# Design review: a minibinder against a Holliday junction-specific endonuclease

The target was a Holliday junction-specific endonuclease from Eubacteriales.

Target sequence: MKNVGKRFEENFKKSISDEYLLYRLKDSPQAFTQSNLTFFTHKNPCDYFLFDGKRGIFYCLELKTTKDKYMTFEKIELDDTQPRKIIHKHQILSLQEYSIYKNVYPCFVFNFRSEDIGIERTYMQYIGDFMKMYHGLNKSSFNEIDLMSYHAIKIKGNKKRVNYYWNLTEFFETNDFNKEK

Starting binder sequence: MEELEKRMELVEEFKELLEAFKKFRDKVVSRGEANPSTVKALDQAYNFLKALYNEAQRELEEYKEELRERQ

In silico complex, binder last:
Amino acid sequence: MKNVGKRFEENFKKSISDEYLLYRLKDSPQAFTQSNLTFFTHKNPCDYFLFDGKRGIFYCLELKTTKDKYMTFEKIELDDTQPRKIIHKHQILSLQEYSIYKNVYPCFVFNFRSEDIGIERTYMQYIGDFMKMYHGLNKSSFNEIDLMSYHAIKIKGNKKRVNYYWNLTEFFETNDFNKEK
Amino acid sequence: MEELEKRMELVEEFKELLEAFKKFRDKVVSRGEANPSTVKALDQAYNFLKALYNEAQRELEEYKEELRERQ
Repeated sequence: MKNVGKRFEENFKKSISDEYLLYRLKDSPQAFTQSNLTFFTHKNPCDYFLFDGKRGIFYCLELKTTKDKYMTFEKIELDDTQPRKIIHKHQILSLQEYSIYKNVYPCFVFNFRSEDIGIERTYMQYIGDFMKMYHGLNKSSFNEIDLMSYHAIKIKGNKKRVNYYWNLTEFFETNDFNKEK
Repeated sequence: MEELEKRMELVEEFKELLEAFKKFRDKVVSRGEANPSTVKALDQAYNFLKALYNEAQRELEEYKEELRERQ
């Protein structure tokens, strides 16, 4: 029995043509401090690396899915535990950190499910545009209207029997993420 | 003990990623679809992945050295 989040990831992976390399990253090890030394621990920046071989573009992707009409995010400046937030501050910070590399394009992929009518709406948003939305909102959540106002780009898709399919080749060919940096 | 295994797994993960990326690059080049700027971008991505691998490897060795000094 598969959970809904794993189904979205599997359908997203199946939508990738062999013109791309999609690689799933594992969990990062913990930081470790001993005596006067702090061990610097490399943290994986995202869920997936996606390489576009046709255009030579490298993406770091963090995938999020919900059955609600909104997604919640943690505030970076708050130290306290922030319960019930889907987008964690370490994920935001990791994507921001890797945006400094010239050929690396960190993005969120947001999937909104309306399972009662069999529709899934999916958007890709560059981390820079996410941060503009983060600072422009007076709340710790966003909906699809907010995403469209902050330059998220909808990925066209169709349902085939019980699974959703995304036309990712067309999406990447028609959108120029090189200009977003 | 468990932390050591996780750090070793991270190094292996990046090694596997580098190998997968190299195969991917070779496939793209063999198809004749890559112009020089695309090949350059793929090489820059490889160098980035190699830097991640080297960092993980350095952190693993530093962790091992600290464990030996504390026994």

All structures and binding outcomes described here were computed, and none was measured.

## The hydrophobic face at target Leu21 and Phe51

The first variant was F21R/E62D. Binder Phe21, on helix 1, lay against target Leu21 and Phe51, while binder Glu62, on helix 2, had no consistent partner. If both mutations were made, binding was predicted to be far poorer than for the starting design.

The variant could not be placed reliably on the target. Putting a charged arginine between hydrophobic side chains was the likelier cause, although neither mutation was tried alone. The starting design remained the current lead.

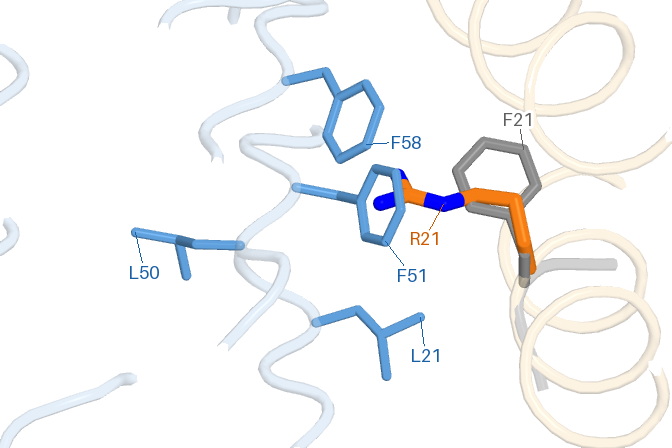
F21R laid onto the earlier design's pose, with the old side chain in gray, the new one in orange and target Leu21, Leu50, Phe51 and Phe58 in blue. These views use one predicted model apiece and draw its polar contacts as dashes; only those that persist from model to model count as bonds in the text.

## The two ends of helix 1

E3L changed binder Glu3, which only grazed target Pro29 and Gln30. For this mutation, the predicted consequence was that binding held.

Leu3 merely brushed target Phe39, and binder Glu59 no longer rested against target His42. The position was probably too peripheral for a leucine to bury much surface, and the mutation was not kept.

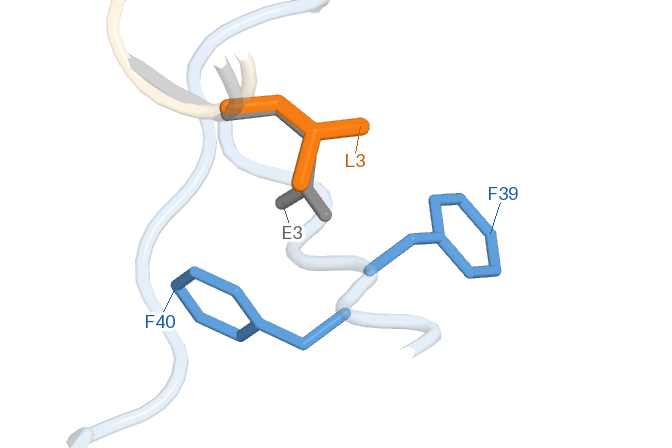
E3L, with the old binder laid onto the new pose near target Phe39 and Phe40.

K6Y/V28W altered both ends of helix 1. Binder Lys6 had scarcely reached target Pro29, and binder Val28 had sat against target Gly53. Upon this double mutation, the complex was predicted to form more readily, and the variant became the current lead.

Tyr6 lay along target Ser28, Pro29 and Phe32 and hydrogen-bonded to the backbone of target His42. Trp28 covered target Glu19, Gly53 and Lys54, although binder Arg31 lost its salt bridge to target Asp18. Both rings plausibly helped by covering loop surface that the old side chains had left open, but their contributions could not be separated.

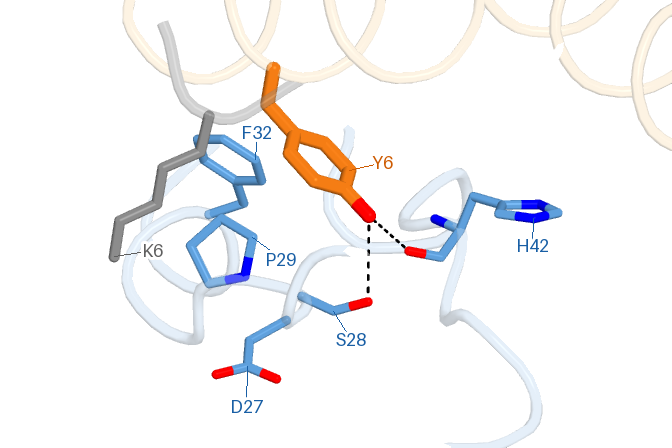
K6Y beside target Asp27, Ser28, Pro29, Phe32 and His42.

## The target loops at His42 and Arg55

Y6M/E59N changed two neighbors of target His42. Binder Tyr6 had bonded to its backbone while touching target Ser28, Pro29 and Phe32, and binder Glu59 had leaned on the histidine and hydrogen-bonded to it. If both were replaced, binding was expected to be poorer than for the current lead.

Met6 retained only target Pro29 and Phe32, and Asn59 met target Phe40 instead of His42. Methionine has no hydroxyl to donate, and asparagine is shorter than glutamate and uncharged, so losing both bonds to the histidine was a reasonable explanation. Neither mutation was carried forward.

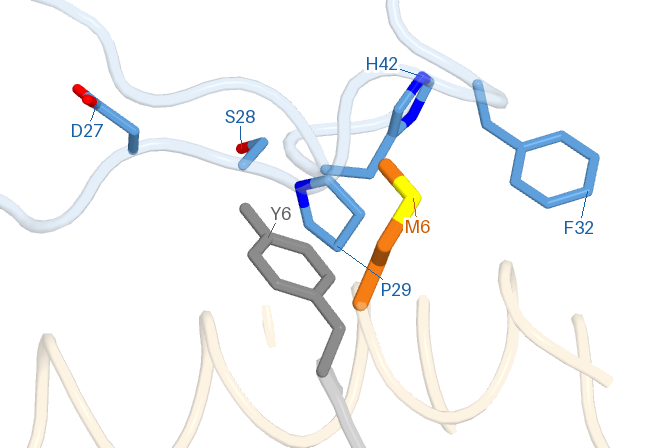
Y6M among target Asp27, Ser28, Pro29, Phe32 and His42.

T38V exchanged a hydroxyl for a methyl at binder Thr38, which adjoined target Arg55 from helix 2. The computed effect of this exchange was that binding stayed about the same.

Val38 met the same arginine, suggesting that the small branched shape sufficed without the hydroxyl. The current lead kept threonine.

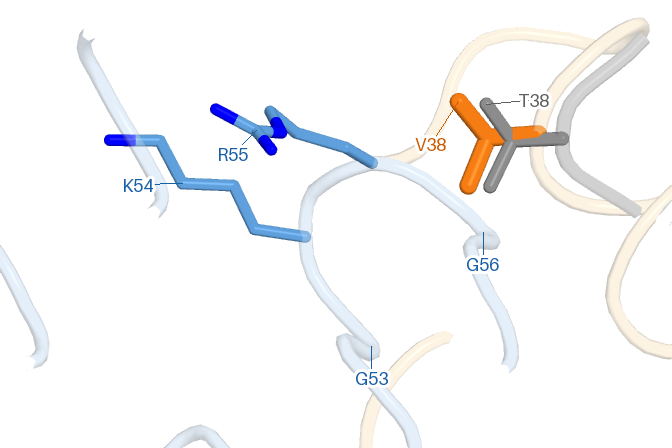
T38V next to target Gly53, Lys54, Arg55 and Gly56.

E59L replaced binder Glu59 alone, the helix 2 residue that touched and hydrogen-bonded to target His42. Upon this mutation, the modelled complex formed far less readily.

Leu59 made only glancing contact with target Phe40 and His42. Distant contacts shifted too: binder Trp28 left target Glu19, and binder Leu49 left target Phe51. A leucine side chain cannot hydrogen-bond, so the result suggested that a polar partner for the histidine helped seat the binder. Glu59 was retained.

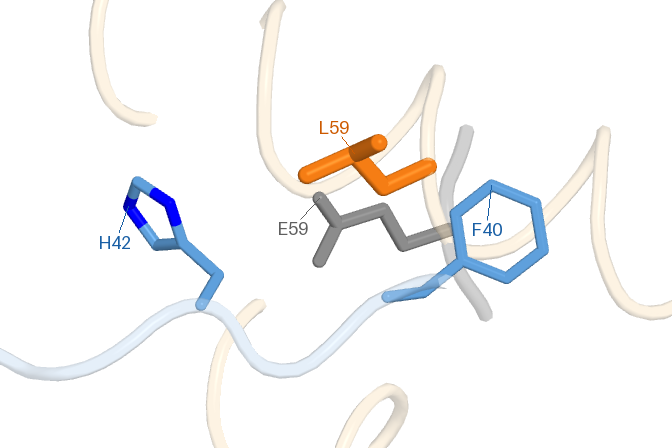
E59L near target Phe40 and His42.

## The aromatic patch and the helix 1 flanks

In E9H/L49N, binder Glu9 had been just within reach of target Lys26, while binder Leu49 had nestled against target Phe49 and Phe51. If these mutations were combined, binding was predicted to be far poorer.

No dependable bound arrangement emerged, and the pair was discarded. An amide facing two phenyl rings would give up water without gaining hydrogen bonds, which made L49N a natural suspect, but this variant could not apportion the loss.

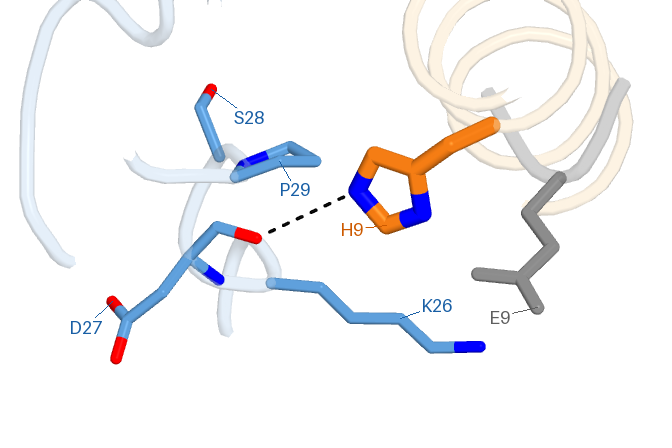
E9H with target Lys26, Asp27, Ser28 and Pro29.

E2T/F48Y changed binder Glu2, which had no lasting target contact, and binder Phe48, which sat among target Phe58, Tyr98 and Tyr101. For this pair, the predicted consequence was that binding improved, and both mutations entered the current lead.

Tyr48 touched target Phe58, Tyr101 and Val104 and added a hydrogen bond to the backbone of target Lys102. Thr2 still had no regular partner. The contacts pointed toward position 48, though an indirect effect of E2T was not excluded.

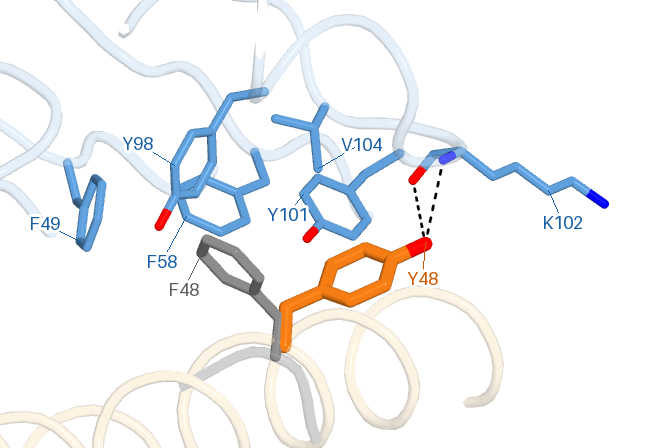
F48Y among target Phe49, Phe58, Tyr98, Tyr101, Lys102 and Val104.

Y48L then replaced that binder tyrosine, with its contacts to target Phe58, Tyr101, Lys102 and Val104. Upon the change to leucine, the complex was predicted to form more readily still, making this the current lead.

Leu48 kept just target Phe58 and Tyr101. Elsewhere, binder Met1 gained backbone hydrogen bonds with target Thr33, and binder Arg31 formed a salt bridge with target Glu19. Neither a ring nor the bond to target Lys102 therefore seemed necessary. A smaller hydrophobic residue may have let the helices settle differently, but the local contacts did not explain the gain.

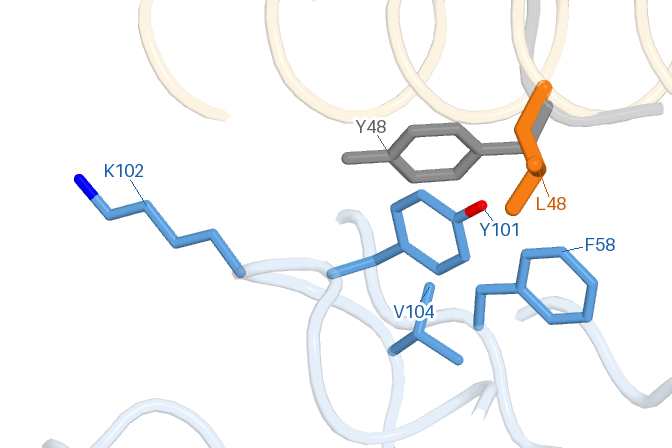
Y48L beside target Phe58, Tyr101, Lys102 and Val104.

K22E reversed the charge of binder Lys22, a helix 1 residue with no persistent target contact. If this mutation was made, binding was expected to be comparable.

Glu22 also stayed clear of the target, which probably explained the tolerance. The bridge from binder Arg31 to target Glu19 disappeared at no evident cost. The mutation was not adopted.

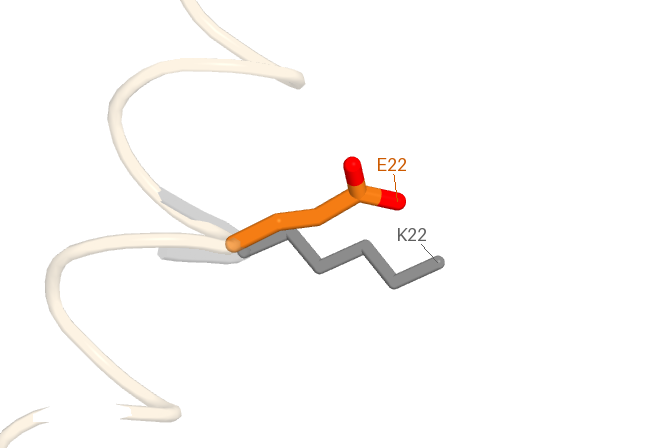
K22E, with no target residue close enough to be drawn.

## Polar edges of the target strands

E13Y/F24Y placed two tyrosines on helix 1. Binder Glu13 had lain along target Tyr23, Leu25 and Lys26, with backbone-mediated hydrogen bonds to Tyr23 and Lys26. Binder Phe24 had covered target Tyr20, Leu21, Phe51 and Gly53. The computed consequence of the two mutations was that binding worsened, and they were dropped.

Tyr13 nevertheless bonded to the target backbone at Arg24, Leu25 and Lys26, as did Tyr24 at Glu19, Phe51 and Gly53. Meanwhile, the binder's N-terminal residues lost contacts with target Phe32 and Thr33. The added bonds may not have repaid the cost of burying polar groups, but the contacts did not single out either mutation.

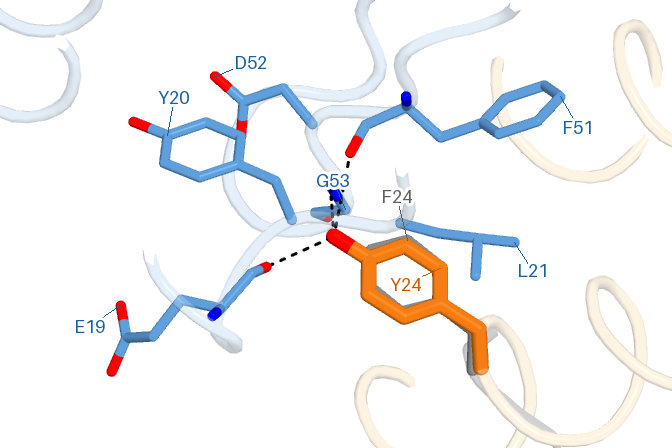
F24Y surrounded by target Glu19, Tyr20, Leu21, Phe51, Asp52 and Gly53.

L52Y/E66Y placed two tyrosines on helix 2. Binder Leu52 had pressed against target Phe49 and Tyr98, and binder Glu66 had skimmed target Leu37 and Phe39. Upon these mutations, the modelled complex formed less readily, so the current lead stood.

Tyr52 hydrogen-bonded to target Tyr98 and Tyr101 and touched target His42, but gave up target Phe49. Tyr66 lay against target Thr38 and Phe39. Trading a central hydrophobic contact for polar ones may have been unfavorable, although E66Y and a rearranged binder N-terminus could also have contributed.

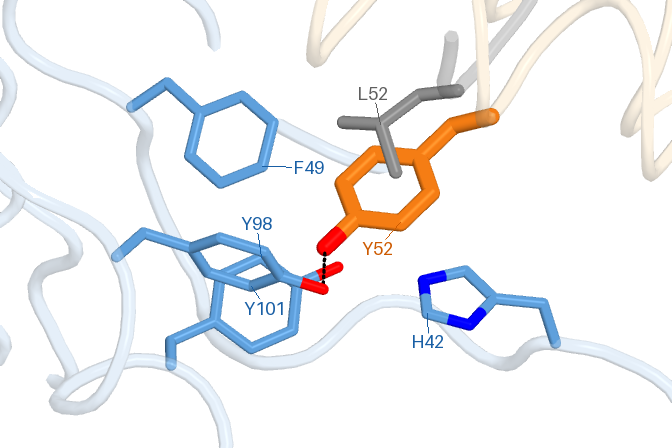
L52Y among target His42, Phe49, Tyr98 and Tyr101.

E9H was next tried alone. In the current lead, binder Glu9 lay against target Lys26 and formed a salt bridge with it. If histidine took its place, binding was predicted to be poorer.

His9 still touched the lysine, but the salt bridge was gone, as expected for a mostly neutral side chain. That was the simplest explanation, although distant bonds to target Glu19 and Thr33 also lapsed. The drop was smaller than for E9H/L49N on an earlier lead, hinting that L49N had carried its own cost. Glu9 stayed.

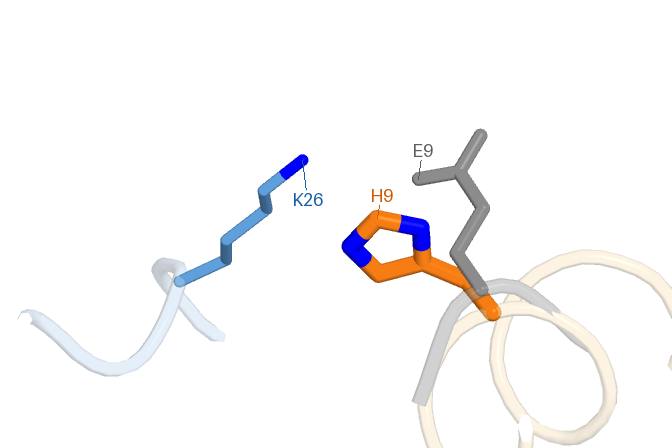
E9H next to target Lys26.

E13Q removed the charge of binder Glu13 while preserving its size beside target Tyr23, Leu25 and Lys26. For this mutation, the prediction was that binding improved, and the variant became the current lead.

Gln13 kept the glutamate's contacts and added a hydrogen bond to target Asn44. An amide can donate as well as accept hydrogen bonds and is cheaper to bury than a carboxylate, which probably suited this stretch of target backbone. The bonds between binder Met1 and target Thr33 vanished here too, so their loss alone was unlikely to explain the preceding setbacks.

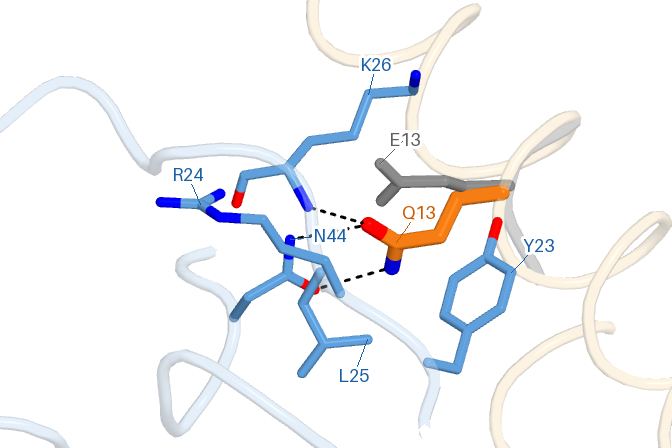
E13Q alongside target Tyr23, Arg24, Leu25, Lys26 and Asn44.

## The target turn at Gly53 and its neighboring strands

F24W enlarged binder Phe24, which spanned target Tyr20, Leu21, Phe51 and Gly53. Upon this mutation, the complex was predicted to form about as readily as before.

Trp24 kept those partners, reached target Asp52 and hydrogen-bonded to the backbone of target Glu19. However, binder Ala20 parted from target Leu21, and binder Lys27 lost its bond to the backbone of target Asp18. Gains and losses may have cancelled, and Phe24 was retained.

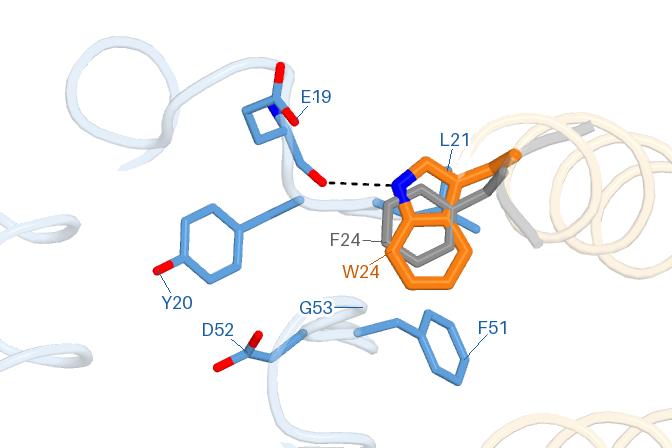
F24W with target Glu19, Tyr20, Leu21, Phe51, Asp52 and Gly53.

T38V recurred on the current lead, where binder Thr38 still abutted target Arg55. If the mutation was made in this background, binding was again expected to be comparable.

Val38 touched target Lys54 as well as Arg55, while binder Glu66 lost touch with target Phe39. The repeat supported the inference that the hydroxyl mattered little, and valine was not taken up.

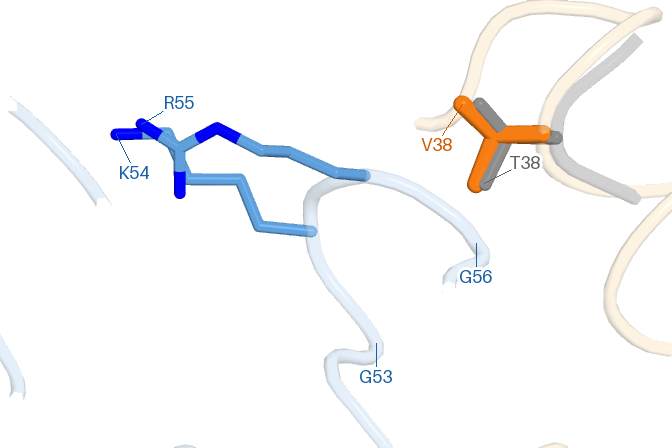
T38V beside target Gly53, Lys54, Arg55 and Gly56.

L17I moved the branch point of binder Leu17, which rested on target Tyr23 and Phe49. The modelled consequence was that binding held.

Ile17 met both rings, although binder Gln13 lost its backbone hydrogen bond with target Tyr23. The site apparently accepted either aliphatic shape, and leucine remained.

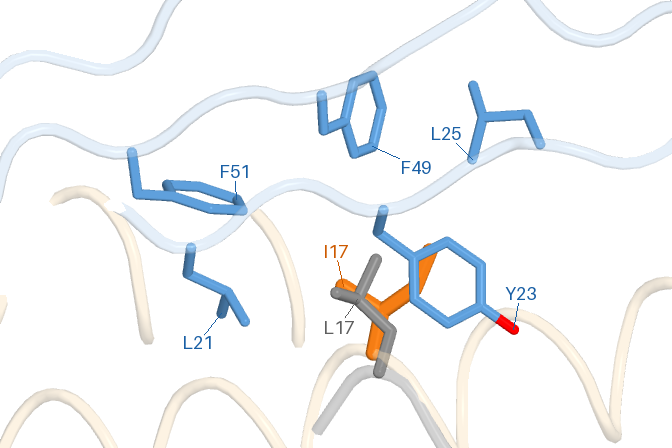
L17I facing target Leu21, Tyr23, Leu25, Phe49 and Phe51.

## The whole interface

The best design overall carried E2T/K6Y/E13Q/V28W/F48L. It was predicted to bind far better than the starting design, and its interface was modelled with confidence.

Final binder sequence: MTELEYRMELVEQFKELLEAFKKFRDKWVSRGEANPSTVKALDQAYNLLKALYNEAQRELEEYKEELRERQ

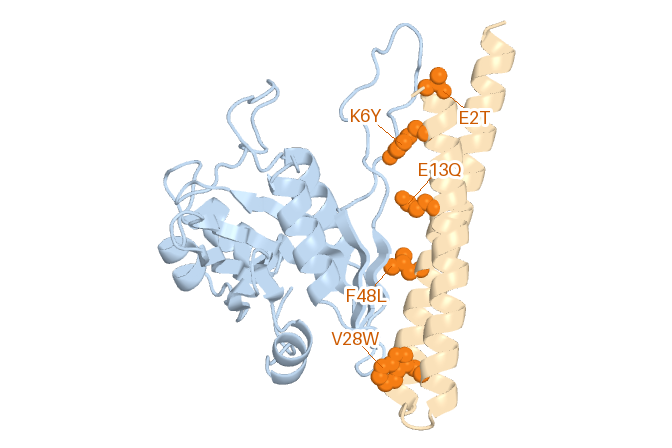
The whole final complex, with the target in pale blue, the binder in pale orange and the side chains that differ from the start as orange spheres.

The predictions favored a hydrophobic center, with binder Leu17, Phe21, Phe24, Leu49 and Leu52 covering target Leu21, Tyr23, Phe49, Phe51, Phe58 and Tyr98. Isoleucine was tolerated at binder position 17 and tryptophan at 24. Leucine was the best residue tried at 48, facing target Phe58 and Tyr101. Toward the ends of helix 1, binder Tyr6 and Trp28 were favored as a pair, covering target loops with their rings.

Around that center, the predictions favored specific polar partners: a neutral glutamine at binder position 13 for target Asn44 and the nearby backbone, glutamate at 9 for target Lys26, and glutamate at 59 for target His42. Binder positions 3, 22 and 38 were indifferent to the mutations tried.

The predictions argued against removing the glutamates at binder positions 9 and 59. On the less certain evidence of paired mutations, they also disfavored charged or polar residues at 21 and 49, and tyrosines at 13 and 24 or at 52 and 66. Those tyrosine variants gained hydrogen bonds yet lost predicted affinity, so side chains that preserved the existing fit appeared the safer choice.